# Recognition of a PadR family regulator by a helical minibinder

A tryptophan sits on a strand of this bacterial PadR family transcriptional regulator, offering its broad indole ring to a partner. The site around it includes arginines, a loop with consecutive prolines, and a helix bearing a tyrosine.

Target sequence: MTSAVERAQTQLRKGVLEYCVLASLRAAPAYGLELATLLGRDRVLLASEGTLYPLLSRLRTQGLVATTWQESTSGPPRRYYELTDDGHAALDAFTATWQPFRDAVDSLLEDPR

Starting binder, 64 residues: SEERRQKAIRIALDIAAAAGGGPFEDVVAAAIKEFQDDGNNPTSDDADILWEVVLEYYKKYILQ

Every structure and every effect on binding described here comes from computation, not experiment. Each variant is made from the best design so far, the incumbent, and compared with it.

## 1. I32V and W51Y

Binder I32, on helix 2, rests against target W69 and P77, while W51, on helix 3, lies among target Y53, S57, W69 and R79. Making both smaller is predicted to impair binding severely, and the starting design stays. The variant has no reliable modelled pose. Lost packing is a plausible cause, but the effects of the two mutations cannot be separated.

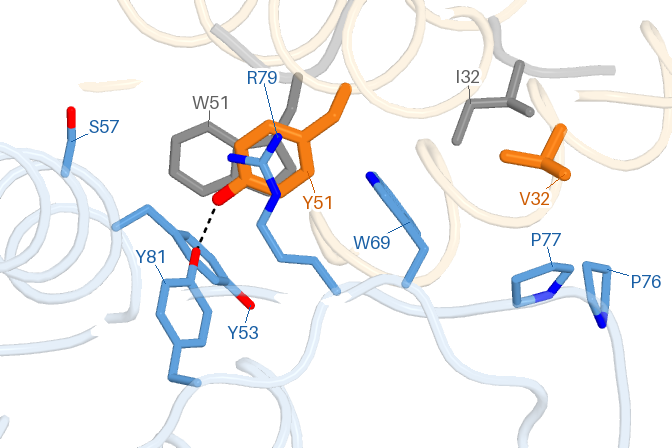
I32V and W51Y near target Y53, W69, P77 and R79, with old side chains in gray, new ones in orange and target residues in blue. These views use one predicted model apiece and draw its polar contacts as dashes; some don't hold up in repeat predictions, and the text doesn't count them.

## 2. A29L

Binder A29, on helix 2, touches P76 in the target's loop. With leucine here the design ranks about the same, so alanine is kept. Leucine reaches both P76 and P77, but binder E25 loses its hydrogen bond to target Y53, and binder I32 parts from P77. The gain and the losses may cancel.

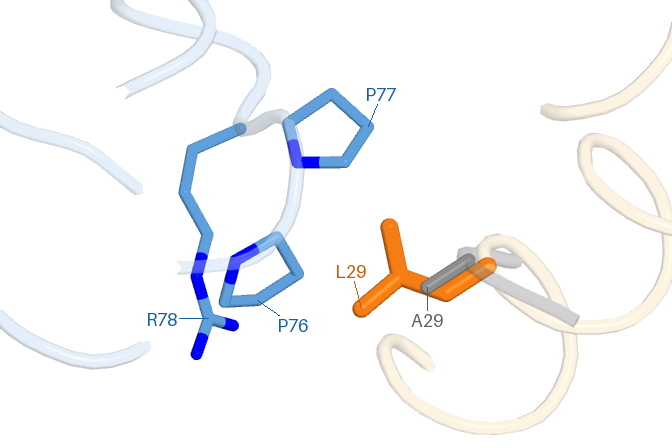
A29L beside target P76, P77 and R78.

## 3. D48I

On binder helix 3, D48 forms salt bridges with target R60 and R79 and a hydrogen bond with W69. The isoleucine variant underperforms badly in silico and is discarded. No dependable complex is predicted, probably because a hydrocarbon side chain can neither balance the arginines' charge nor accept a hydrogen bond.

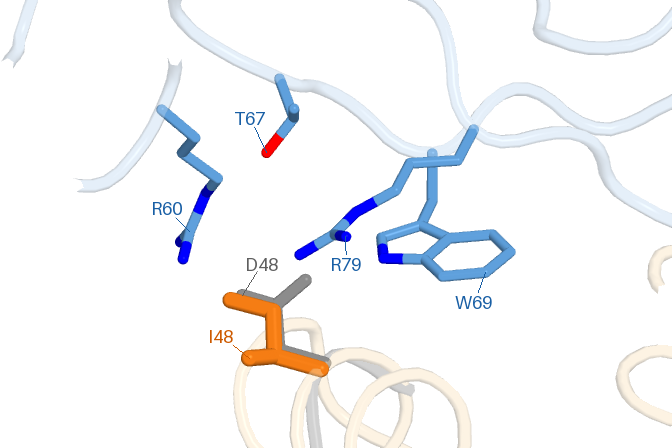
D48I, superimposed on the earlier design's pose, with target R60, W69 and R79.

## 4. E25H

Binder E25, on helix 2, hydrogen-bonds to target Y53 and the backbone of G32 and L33, nestles against those residues, and pairs with R78. Histidine is expected to hurt greatly, and the incumbent stands. The binder can no longer be placed with confidence. A rigid, mostly neutral ring presumably cannot reproduce the hydrogen bonding of a flexible carboxylate side chain.

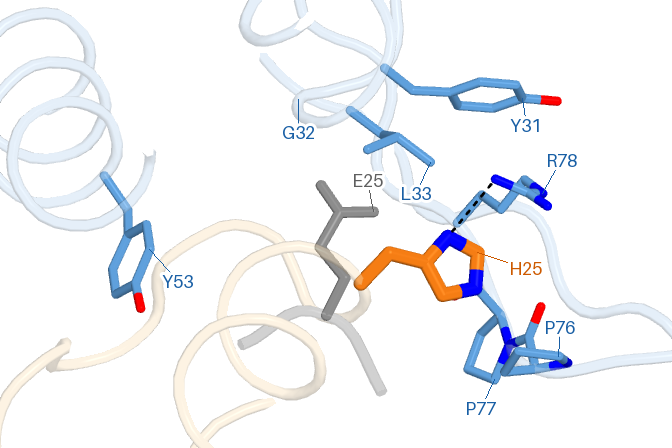
E25H among target G32, L33, Y53 and R78.

## 5. P42I

P42 lies in a binder loop and makes no lasting contact with the target. Isoleucine leaves predicted binding essentially unchanged and is not adopted. It also stays clear of the target, which likely explains the indifference.

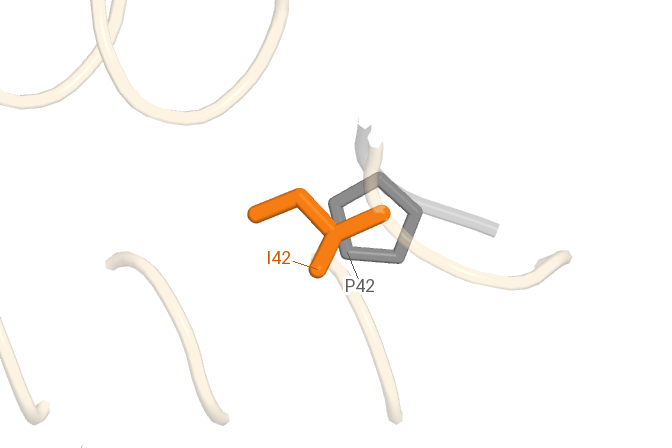
P42I, with no target residue near enough to show.

## 6. A47K

The methyl group of binder A47, on helix 3, touches target W69. The lysine variant ranks far better and becomes the incumbent. K47 retains the W69 contact, extends to target P77 and forms a salt bridge with E71, although binder E25 gives up its packing against target L33 and its pairing with R78. The longer chain probably fills space that alanine leaves empty; how much the charge adds is unclear.

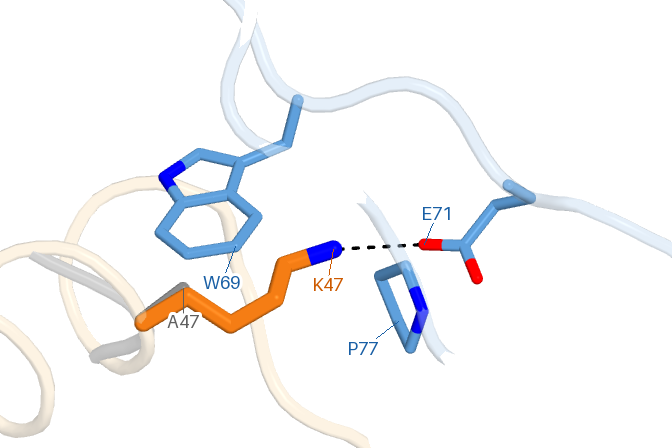
A47K with target W69, E71 and P77.

## 7. F24L

In the incumbent, F24 on helix 2 leans against target Y53 and makes a backbone hydrogen bond with E49. Leucine is predicted to impair binding sharply, so phenylalanine stays. L24 still meets Y53, but the hydrogen bond is gone, and binder W51 and E52 both lose touch with target S57. New contacts, from binder E25, E52 and L63 to target R78, R60 and P54 respectively, evidently do not compensate. These scattered changes suggest that the phenyl ring helps seat the whole binder.

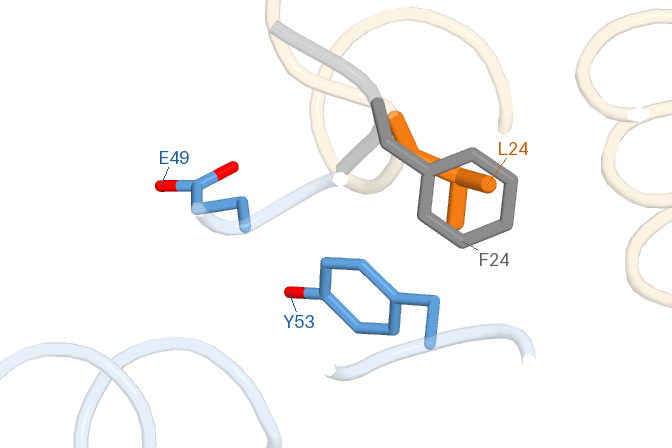
F24L next to target E49 and Y53.

## 8. F24W

The same binder phenylalanine, in contact with target E49 and Y53, now becomes tryptophan. This variant ranks far worse and is set aside. It yields no trustworthy pose. Since a smaller aliphatic group and a larger aromatic one both fare poorly, the position seems to select for phenylalanine's size and shape.

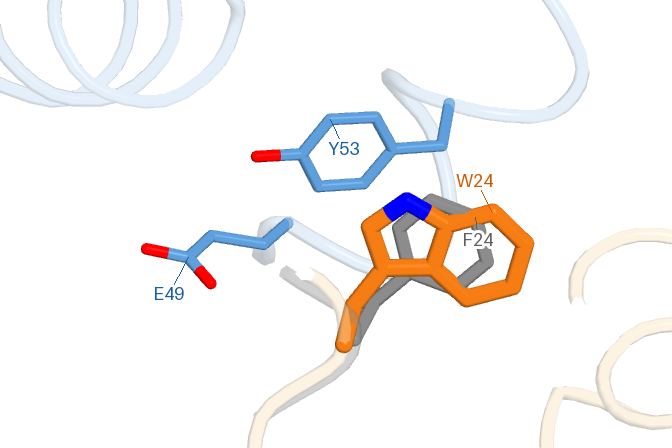
F24W next to target E49 and Y53.

## 9. D38A and K47M

Binder D38, on helix 2, has no persistent target contact, whereas K47 lies against target W69 and P77 and pairs with E71. The double mutant outperforms the incumbent in silico, and both mutations are carried forward. A38 remains out of contact, and M47 keeps the W69 and P77 packing without the salt bridge. This suggests that nonpolar reach matters more than charge at position 47, though neither mutation can be credited alone.

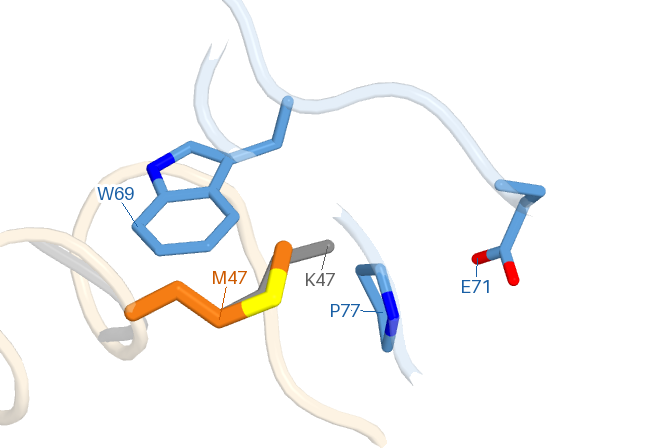
K47M with target W69, E71 and P77.

## 10. E25Y and E52T

Binder E25 hydrogen-bonds to target Y53 and the G32 and L33 backbone, while E52, on helix 3, bonds to target S57 and pairs with R79. Together the replacements are expected to hurt a great deal, and neither is kept. The predicted arrangement is too uncertain to give contacts. A bulky ring may fit poorly against the target backbone, but the loss of charge at position 52 could also contribute.

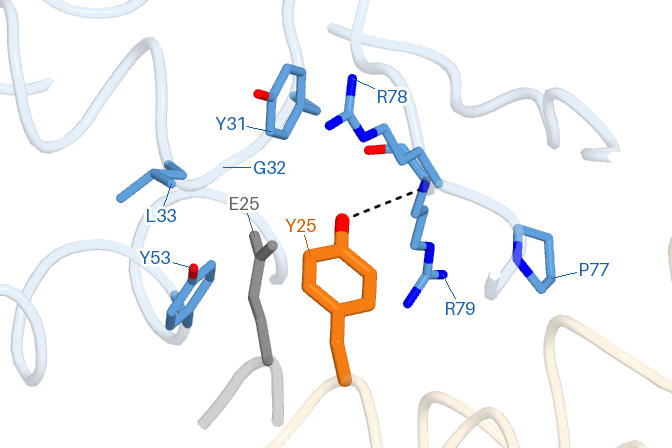
E25Y near target G32, L33, Y53 and R78.

## 11. E25D

This mutation keeps the carboxylate that binder E25 presents to target G32, L33 and Y53, but shortens its tether by one methylene. The variant ranks worse, leaving glutamate in place. D25 still bonds to the L33 backbone and touches Y53, yet loses the hydrogen bonds to G32 and Y53. Binder W51 also leaves Y53, while I32 picks up target P76. Charge alone appears insufficient without the reach.

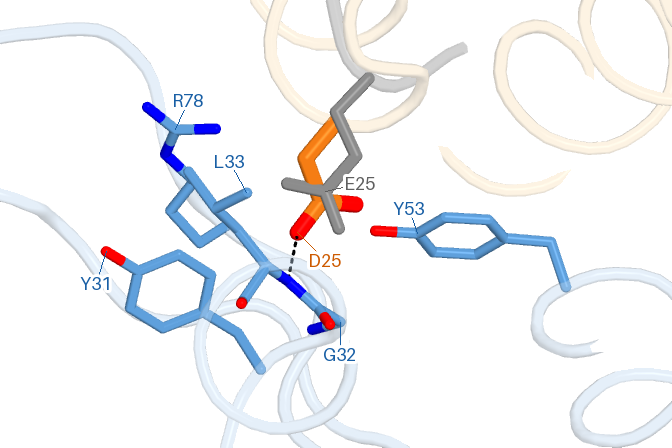
E25D among target G32, L33 and Y53.

## 12. E52D

The same shortening is applied to binder E52, the partner of target S57 and R79. Predicted binding is about level, and the incumbent is retained. D52 preserves the R79 salt bridge, while both it and binder W51 lose contact with S57. Those serine contacts therefore seem dispensable here.

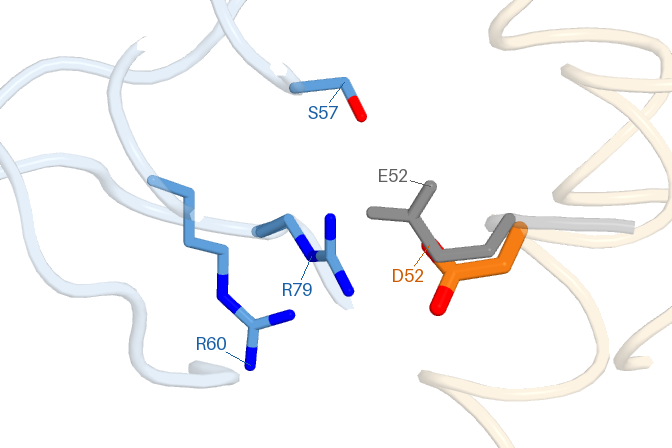
E52D with target S57, R60 and R79.

## 13. E25T and D48M

Two binder carboxylates are removed: E25, which engages target G32, L33 and Y53, and D48, which engages R60, W69 and R79. In silico the variant underperforms by a wide margin, and it is dropped. No convincing pose emerges. Threonine is probably too short, and methionine cannot form salt bridges, so either or both could be responsible.

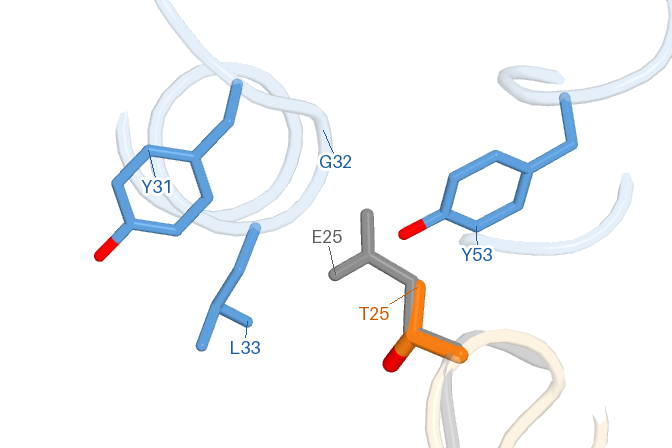
E25T, superimposed on the earlier design's pose, with target G32, L33 and Y53.

## 14. W51L

The indole of binder W51 spans the site, from Y53 and S57 on a target helix to W69 and R79 on the strands. Leucine is predicted to impair binding, so tryptophan remains. L51 keeps only the W69 and R79 contacts, apparently being too small to bridge both sides.

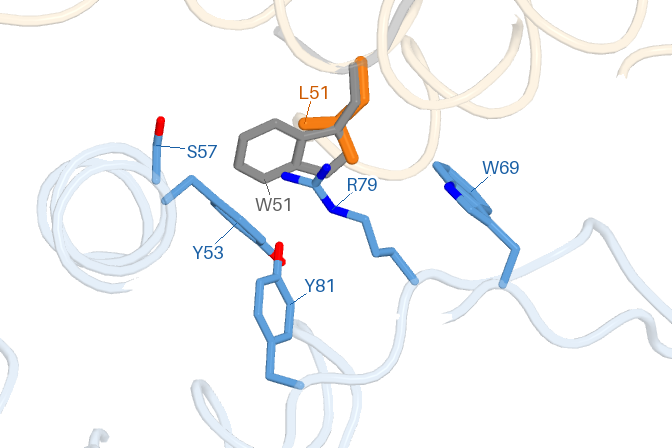
W51L among target Y53, S57, W69 and R79.

## 15. L63W

L63, in the loop at the binder's C-terminus, touches target G50 and P54. Tryptophan is expected to help, and this variant takes over as incumbent. W63 holds those contacts and adds target E49 and Y53, although binder E25 loses its hydrogen bond to the G32 backbone. Because target G50 has no side chain, a broad, flat ring can plausibly lie close to the helix and cover more of it.

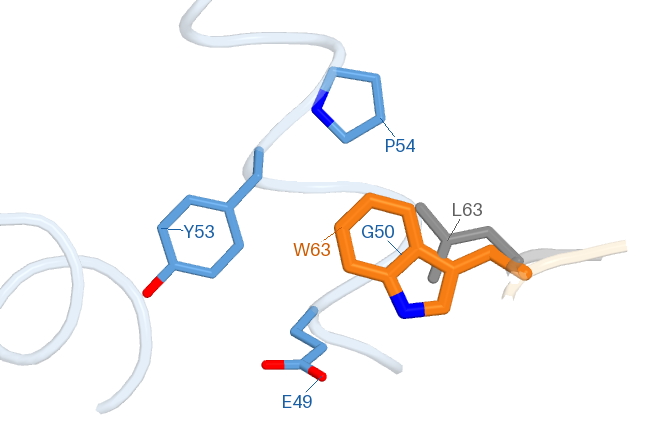
L63W against target E49, G50, Y53 and P54.

## 16. I32T

Binder I32, which adjoins target W69 and P77, becomes the smaller, more polar threonine. The ranking hardly moves, and isoleucine stays. T32 makes no consistent target contact, so this packing seems to contribute little, perhaps because binder M47 covers the same residues. That hints at W51Y as the costlier mutation in variant 1, although both the background and the replacement differ.

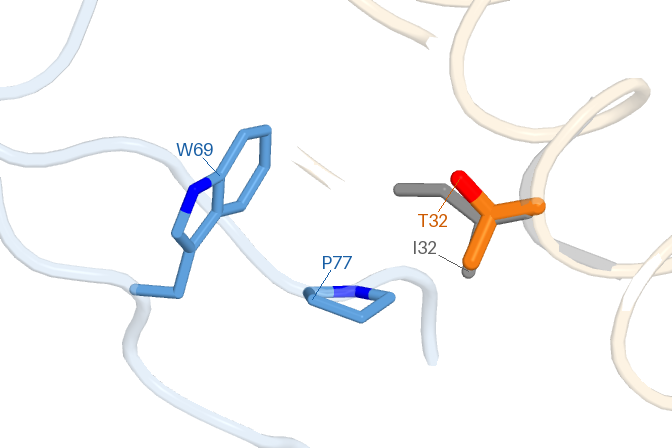
I32T beside target W69 and P77.

## The resulting design

Variant 15 is the best overall and ranks far better than the start, from which it differs by D38A, A47M (by way of lysine) and L63W. Its interface is predicted with confidence.

Final sequence: SEERRQKAIRIALDIAAAAGGGPFEDVVAAAIKEFQDAGNNPTSDDMDILWEVVLEYYKKYIWQ

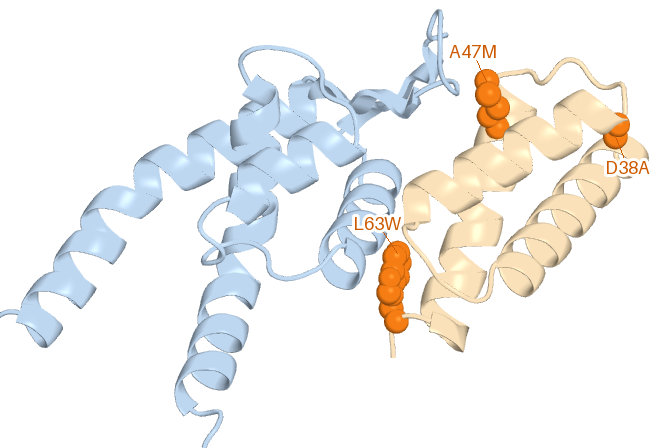
The final complex, with the target in pale blue, the binder in pale orange and side chains that differ from the start as orange spheres.

## What this target wants from a binder

The predictions favor an interface built on well-placed carboxylates and fitted aromatic rings. Binder position 25 calls for glutamate, long enough to bond with both the target's L33 backbone and Y53. Position 48 calls for aspartate, facing target R60, R79 and W69. Phenylalanine suits position 24, against target Y53, and tryptophan suits position 51, between the target's helix and strands.

Around this core, the models prefer a long side chain at binder position 47, lying on target W69 and P77, and a broad ring at 63, over target G50 and P54. Binder L55 and K59 also touch P54 but are untested. Positions 29, 32, 42 and 52 tolerate the single mutations tried, though the one at 52 keeps its negative charge.

The changes to avoid, on these predictions, are shortening or neutralizing binder E25, making D48 hydrophobic, resizing F24 in either direction, and shrinking W51.